An exposed β-strand edge poses a particular chemical problem: its backbone needs hydrogen-bond partners, while the side chains around it mix nonpolar, polar and charged groups. The target here, a fimbrial protein from Serratia, offers such an edge flanked by loops.

Target sequence: MKSTSIILLLAIVPACWGADQAAMTLAGSVVADSCQLAAGDDGQRVSLGELTLEQVRTGKQGDWKALVLNFEHCTGTVTFDIIHQGSVDTNNPKLLAAQGIGKGVGIELQVQPSTVGSYTPVTLNNSLIGWKLAGNRAINYRVRLHPNGATAGVGNVVGNLAIQITWR

Starting minibinder: DLFDIIEAAIERHLAELGQPRVEEMYVERDEEDPNRYTVEAAIVIRDPDGKIGRYAARFTYDRKEQKVEPRKLELVQ

Computed backbone of the complex, before any changes:
Amino acid sequence: MKSTSIILLLAIVPACWGADQAAMTLAGSVVADSCQLAAGDDGQRVSLGELTLEQVRTGKQGDWKALVLNFEHCTGTVTFDIIHQGSVDTNNPKLLAAQGIGKGVGIELQVQPSTVGSYTPVTLNNSLIGWKLAGNRAINYRVRLHPNGATAGVGNVVGNLAIQITWR
Amino acid sequence: DLFDIIEAAIERHLAELGQPRVEEMYVERDEEDPNRYTVEAAIVIRDPDGKIGRYAARFTYDRKEQKVEPRKLELVQ
């Protein structure tokens, strides 16, 4: 049984490349350069923690929290335009509006413009922002609660941010 | 393409330092002057001795003059 099976496996190896030398199929493709967001990165939730009323009244910002967009399956150097869409805080146009019963804060959003760059403010609803990336990339944001100068009030707040990417 | 034009202008500006290559670039057009751009970049420069440095850089690009003004060029590696 084993001896017969071994012999049959050796007989099935058609390594007669010298006799069957003309029939090789070589296939490939040329694809467009592309990137895509990693699975699950299109709907992230980030907890911003808490500030007390006294902290808000004295201008204390919250701790920075990371927000990362990962890109996958990038097949070359890509460029894209980006817009960070959201409601602007009525008291401070540099802040994303926070909705809810809580009062006196908005949400500060910053982005790292390169892997070696310092974080810089993100201007909401600005379609004049573009990126050039090579290979797989992550875009690193950081977010925090930030007093907006309005009267502080106890309660929960939520910010909504939509990020639209237009590939070139 | 604006990105290629800005990248070329940066590389021309840095050419006297060796062989610059823009690896990453973030571009934002000024809200008040449509001919001006703020550019943040990660740049690798091979100097004439073959030593490689990686830099965090900031420029202002003027589209009418087709020139960059350096604001920061900091060796990070």
């Amino acid at each position: 049984m084993k001896s017969t099976s071994i012999i049959l496996l050796l007989a099935i190896v058609p390594a007669c490349w010298g006799a069957d030398q003309a029939a090789m199929t070589l296939a490939g493709s040329v694809v467009a350069d592309s990137c895509q967001l990693a699975a699950g990165d299109d709907g992230q939730r980030v907890s911003l923690g808490e500030l007390t009323l006294e902290q808000v009244r004295t201008g204390k910002q919250g701790d920075w929290k990371a927000l990362v967009l990962n890109f996958e399956h990038c097949t070359g150097t890509v460029t894209f335009d980006i817009i960070h869409q959201g409601s602007v805080d009525t008291n401070n146009p540099k802040l994303l509006a926070a909705q809810g019963i809580g009062k006196g804060v908005g949400i500060e959003l910053q982005v790292q413009p390169s892997t070696v760059g310092s974080y810089t403010p993100v201007t909401l609803n600005n379609s004049l922002i573009g990126w050039k990336l090579a290979g797989n990339r992550a875009i690193n944001y950081r977010v925090r609660l930030h007093p907006n100068g309005a009267t502080a009030g106890v309660g929960n707040v939520v910010g909504n941010l939509a990020i639209q990417i237009t590939w070139r | 393409d604006l990105f290629d034009i800005i990248e070329a202008a940066i590389e021309r500006h840095l050419a006297e330092l060796g062989q610059p290559r823009v690896e990453e670039m973030y571009v934002e057009r000024d809200e008040e002057d449509p001919n001006r751009y703020t550019v943040e970049a990660a740049i690798v420069i091979r100097d004439p001795d073959g030593k490689i440095g990686r830099y965090a850089a900031r420029f202002t690009y003027d589209r009418k003059e087709q020139k960059v003004e350096p604001r920061k060029l900091e060796l990070v590696q």

Every structure and outcome below reflects a computed view of the interface, not a laboratory measurement. The binder's first strand pairs with the target's backbone at Leu128, Gly130 and Lys132. Its first helix lies near target Lys132 and Arg168, and its sheet meets the target's Pro113–Val116 loop. Each trial edits the best binder so far, called the parent sequence, and is compared with it.

In silico, trial 1, p.Glu24Val with p.Glu28Met, should greatly lower affinity. Both edits remove carboxylates from the binder's first strand. Valine packs against the target but cannot replace glutamate's hydrogen bonds to target Thr115, and methionine gives up a bond to target Asn126. Pairing with target Leu128 also lapses. These polar losses plausibly explain the decline.

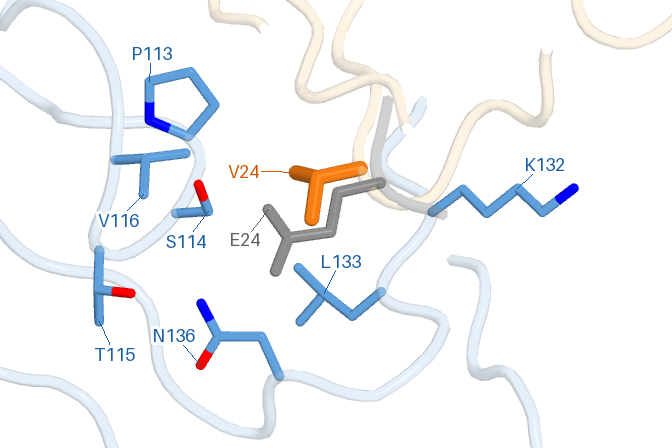
The p.Glu24Val edit near target Ser114, Thr115 and Leu133, with the old side chain gray, the new one orange and target residues blue. Each close-up shows one of several predicted models, with close polar atoms joined by dashes; only those that persist from model to model count as bonds in the text.

Trial 2, combining p.Glu23Gln, p.Glu24Asp, p.Glu40Asp and p.Ala56Leu, is expected to leave binding about as it is. The binder's shorter Asp24 loses target Thr115 but, like binder Gln23, bonds to the backbone of target Ala134, which may compensate. The other edited positions keep their partners. The parent sequence is retained.

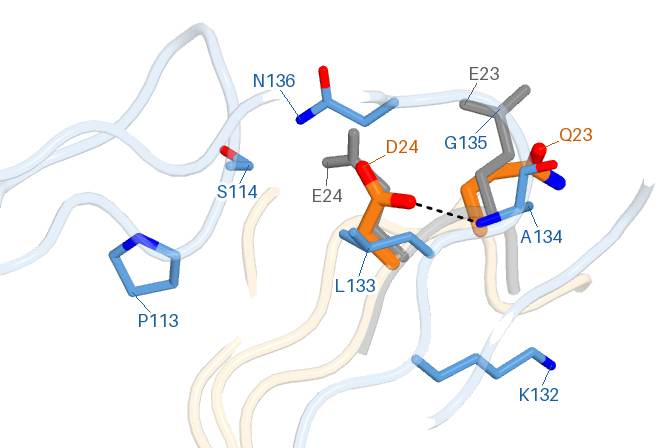
The p.Glu24Asp and p.Glu23Gln edits near target Leu133 and Ala134.

If p.Glu24Met, p.Val27Gly, p.Ala41Val and p.Val76Ile are made, as in trial 3, predicted binding is much poorer. The binder cannot be placed reliably, so contacts give no explanation. Removing the carboxylate at 24 and putting flexible glycine in the pairing strand are both possible causes.

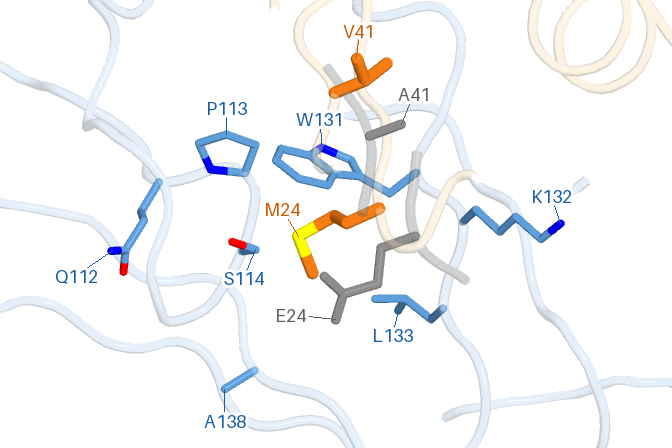
The p.Glu24Met and p.Ala41Val edits near target Pro113 and Ser114.

In trial 4, the computed effect of p.Phe3Ile with p.Met25Val on binding is favorable. In the binder's helix, Ile3 still rests on target Gly130, Trp131 and Lys132, without phenylalanine's reach to Thr79 and Arg168. Binder Val25 keeps the backbone bond to target Lys132, and neighboring binder Glu24 gains one to the backbone of target Ala134. Valine's β-branching may steady the strand, though neither edit is tested alone. Both enter the parent sequence.

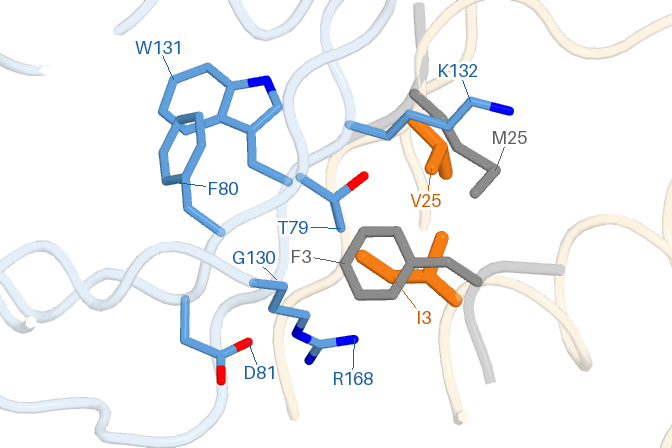
The p.Phe3Ile and p.Met25Val edits near target Gly130, Trp131 and Lys132.

When it comes to trial 5, p.Glu40Phe with p.Ala56Gly, modelled binding gets much worse. On the binder's second strand, phenylalanine adds contact with target Thr120. On its third, glycine lacks the methyl group that met target Val116 and may loosen the sheet. The salt bridge from binder Asp1 to target Arg168 also disappears.

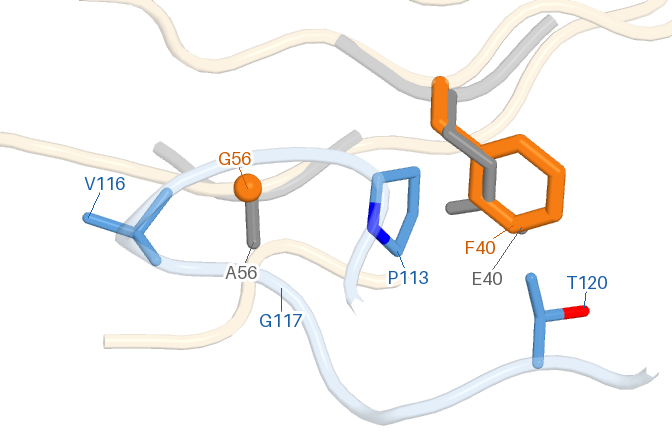
The p.Glu40Phe and p.Ala56Gly edits near target Pro113, Val116 and Thr120.

In silico, trial 6, comprising p.Glu23Tyr, p.Val25Gln, p.Glu28His and p.Ala42Trp, should sharply lower affinity. No dependable complex emerges to show why. In the parent sequence, Glu28 bonds to target Thr123, and Ala42 sits close to target Ser114 and Val116, where tryptophan may not fit.

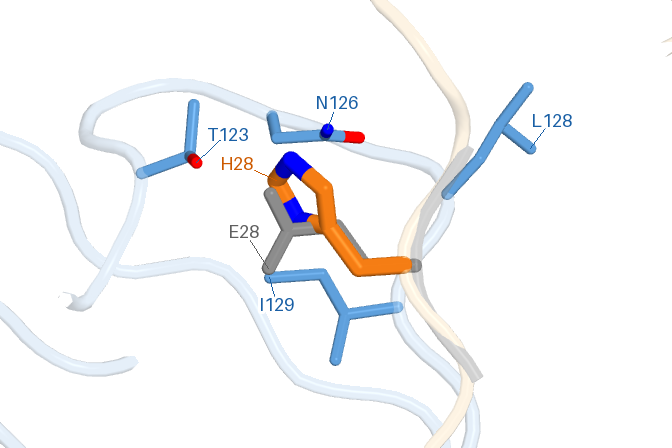
The p.Glu28His edit, laid onto the earlier design's pose, near target Thr123 and Ile129.

Trial 7, with p.Glu23Ser, p.Val25Arg, p.Arg29Asn and p.Glu40Arg, is expected to weaken binding greatly. Binder Arg25 keeps its backbone pairing but brings positive charge beside target Lys132, suggesting repulsion. Binder Asn29 no longer pairs with target Leu128, and binder Arg40 trades target Pro113 for Thr120.

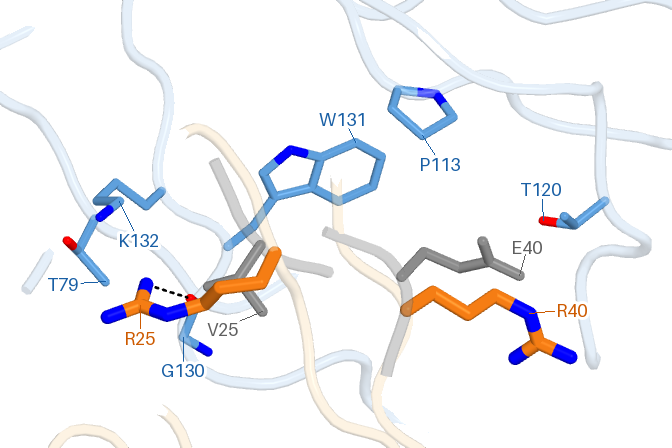
The p.Val25Arg and p.Glu40Arg edits near target Lys132, Pro113 and Thr120.

If p.Val27Gln, p.Glu31Gln, p.Glu40His and p.Arg54Val are made, as in trial 8, predicted binding is better. Binder Gln27 adds packing to its backbone bond with target Gly130, and binder His40 spans target Pro113 and Thr120. The binder's loop residue 31 stays against target Thr123, while its Glu28 gains a bond to target Ser127. Together these gains seem to outweigh the lost bond from binder Arg54 to target Thr115. All four edits are carried forward.

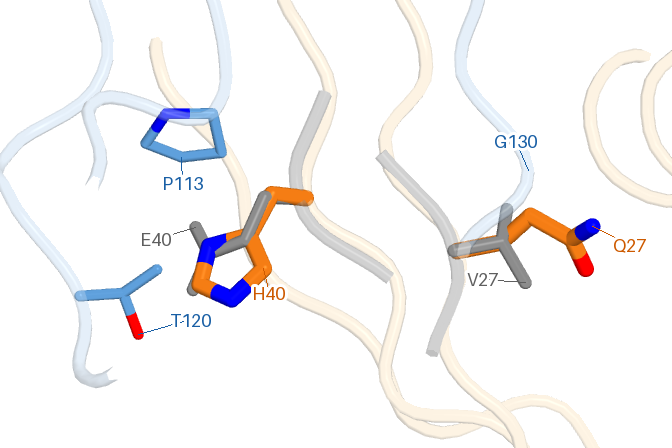
The p.Val27Gln and p.Glu40His edits near target Gly130, Pro113 and Thr120.

In trial 9, the computed effect of p.Ile3Pro, p.Glu7Asp, p.Val25Ser and p.Gln27Met is strongly detrimental. Binder Asp7 preserves the salt bridge to target Lys132, but proline loses isoleucine's packing against target Trp131 and Lys132. Binder Met27 pairs with target Ile129 in place of Gly130, suggesting that the strand has slipped locally.

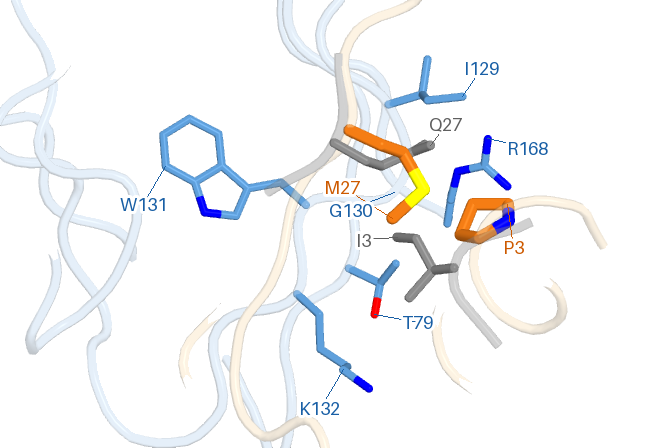
The p.Ile3Pro and p.Gln27Met edits near target Ile129, Gly130 and Trp131.

With trial 10, which makes p.Glu7Ala, p.Glu23Arg, p.Tyr26Ala and p.Gln31Glu, modelled binding gets worse. Binder Tyr26 covers a nonpolar patch formed by target Val111, Pro113, Ile129 and Trp131, which alanine only grazes. Binder Ala7 also forfeits the salt bridge to target Lys132. Either loss could account for the result.

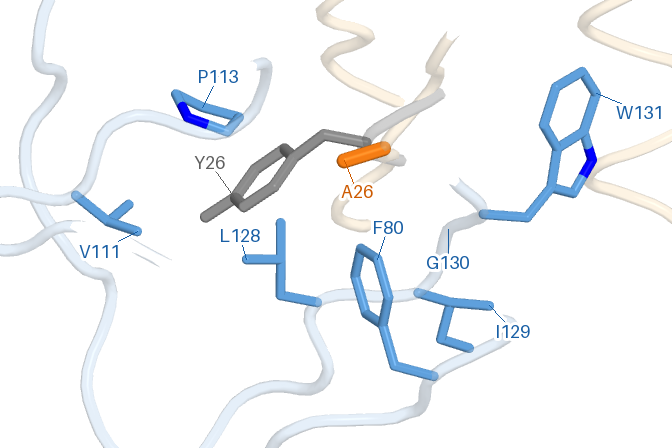
The p.Tyr26Ala edit near target Val111, Pro113, Ile129 and Trp131.

In silico, trial 11, p.Ile5Ala with p.Glu23Thr, should not appreciably alter affinity. Before and after, binder position 5 makes no lasting contact and position 23 only brushes the target. The salt bridge to target Arg168 is lost without evident cost. Neither edit is kept.

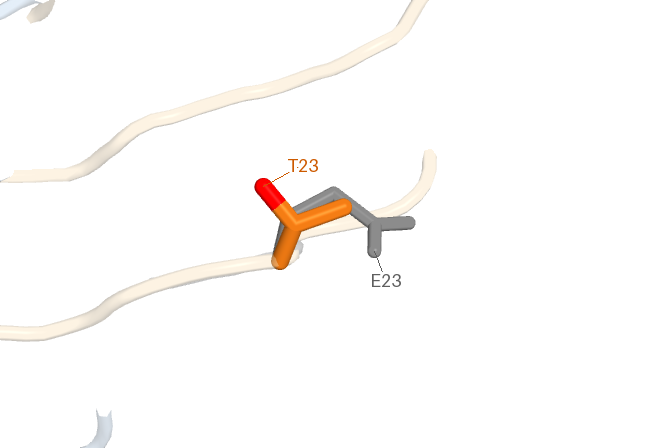
The p.Glu23Thr edit, with no target residue near enough to draw.

Trial 12, combining p.Glu23Lys, p.Ala42Gln, p.Ala56Lys and p.Val76Ala, is expected to weaken binding severely. The bound arrangement is too uncertain to interpret. However, Ala56 and Val76 of the parent sequence both touch target Val116, a nonpolar group that a charged lysine and a shortened side chain may cover poorly.

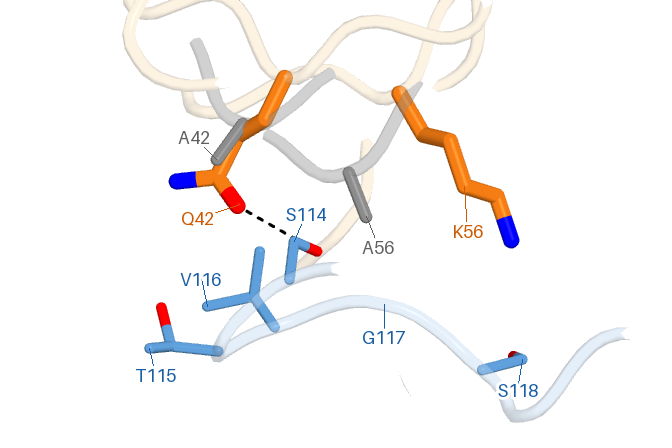
The p.Ala42Gln and p.Ala56Lys edits near target Ser114 and Val116.

If p.Val25Leu and p.Gln27Glu are made, as in trial 13, predicted binding is comparable. Backbone bonds to target Lys132 and Gly130 persist, consistent with swapping one aliphatic side chain for another and an amide for an acid of similar shape. An extra hydrogen bond to target Gly130 brings no clear benefit, and the parent sequence stands.

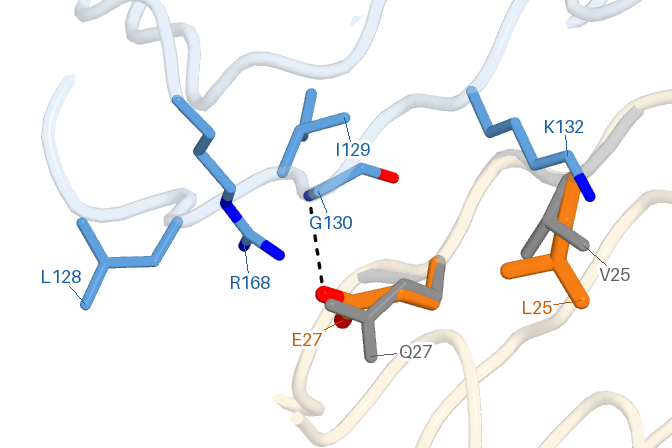
The p.Gln27Glu and p.Val25Leu edits near target Gly130 and Lys132.

In trial 14, the computed effect of p.Glu24Ala with p.Ala56Ile is highly detrimental, and the binder has no trustworthy placement. Alanine cannot supply the hydrogen bonds that binder Glu24 makes to target Thr115, Ala134 and Gly135. This seems the likelier cause, since trial 2 tolerates leucine at 56, although isoleucine might fit differently.

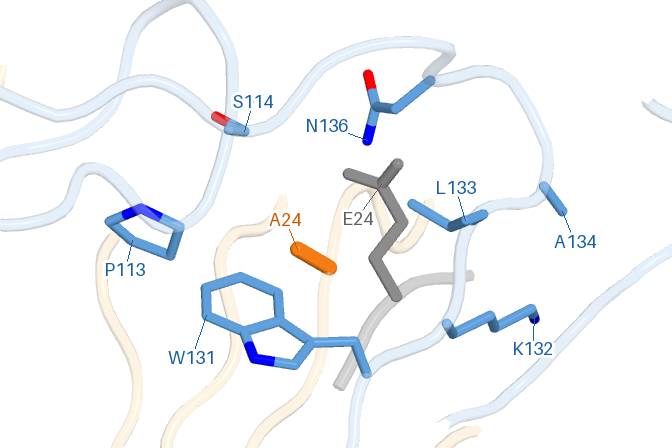
The p.Glu24Ala edit near target Ser114, Leu133 and Ala134.

As for trial 15, with p.Glu23Gly, p.Glu24Leu, p.Val25Ile and p.Gln27Phe, modelled binding gets far worse. Pairing at target Gly130 and Lys132 survives, and binder Leu24 finds nonpolar partners in target Pro113, Trp131 and Leu133. The new packing apparently fails to offset the loss of glutamate's hydrogen bonds and of binder Ala56's contact with target Val116.

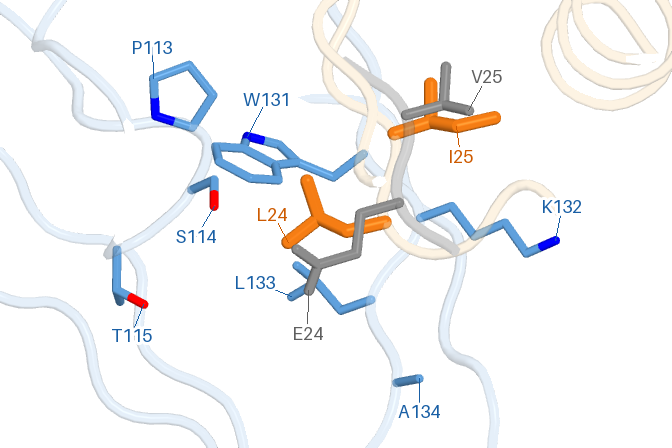
The p.Glu24Leu and p.Val25Ile edits near target Trp131, Lys132 and Leu133.

In silico, trial 16, comprising p.Glu23Ile, p.Glu24Asp, p.Gln31Leu and p.Ala42Arg, should greatly lower affinity. Binder Asp24 bonds to target Ser114 but loses glutamate's bonds to the loop backbones. Binder Arg42 reaches the backbone of target Val116 and Ser118, yet may crowd that loop. Since trial 2 tolerates aspartate, its effect may depend on the surrounding residues.

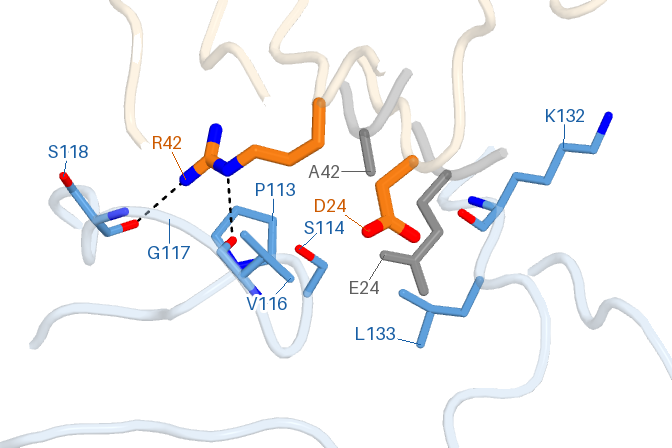
The p.Glu24Asp and p.Ala42Arg edits near target Ser114, Val116 and Ser118.

Trial 17, with p.Ile3Pro, p.Ala9Ser, p.Gln27Phe and p.Val44Leu, is expected to weaken binding. Binder Pro3 touches target Thr79 instead of Gly130, Trp131 and Lys132. Binder Phe27 keeps the contacts with target Gly130, and binder positions 9 and 44 lie outside the interface, so poorer seating of the helix is a reasonable inference.

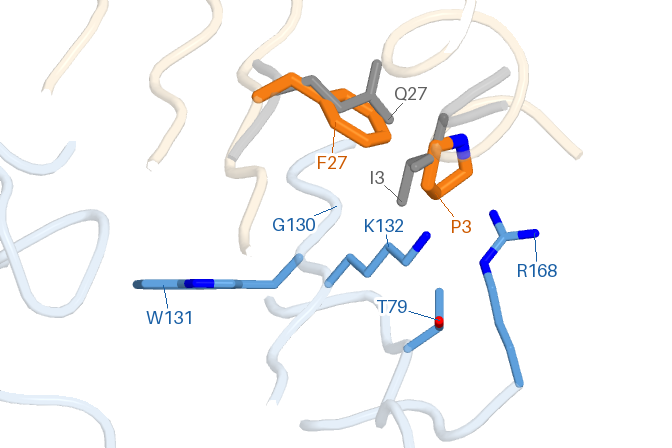
The p.Ile3Pro and p.Gln27Phe edits near target Thr79, Gly130 and Trp131.

The best design overall carries the edits of trials 4 and 8: p.Phe3Ile, p.Met25Val, p.Val27Gln, p.Glu31Gln, p.Glu40His and p.Arg54Val. It is predicted to bind far better than the starting minibinder, and its interface is modelled with confidence.

Final sequence: DLIDIIEAAIERHLAELGQPRVEEVYQERDQEDPNRYTVHAAIVIRDPDGKIGVYAARFTYDRKEQKVEPRKLELVQ

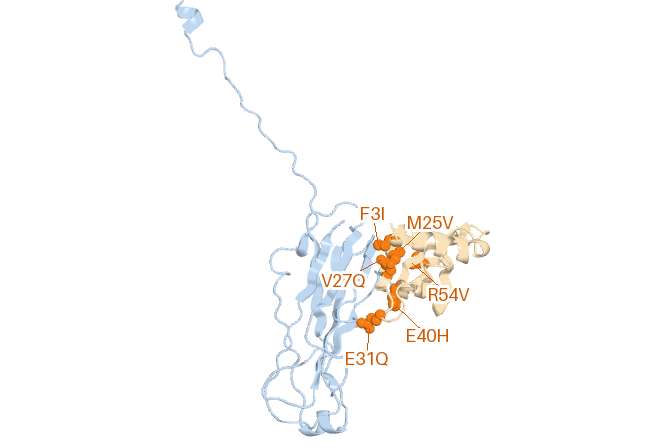
The whole final complex, with the target pale blue, the binder pale orange and side chains that differ from the start as orange spheres.

For this target, the predictions favor a binder strand that pairs with target Lys132 and Gly130 through positions 25 and 27, with valine or leucine at the former and glutamine or glutamate at the latter. Along that strand, they favor Glu24 to hydrogen-bond the target's loops, aromatic Tyr26 to cover the nonpolar patch, and Glu28 to reach target Thr123 and Ser127. The preferred helix sets Ile3 against the target's strand and an acidic residue 7 opposite target Lys132. Across the sheet, binder His40 meets target Pro113 and Thr120, while nonpolar binder Ala56 and Val76 cover target Val116.

Designs fare worse in the predictions when they carry a nonpolar residue at 24, proline at 3, a polar or positive residue at 25, alanine at 26, glycine at 27 or 56, or a large side chain at 42. Because every trial combines edits, each preference is an inference, but together they favor preserving the strand pairing and loop hydrogen bonds over trading them for more nonpolar contact.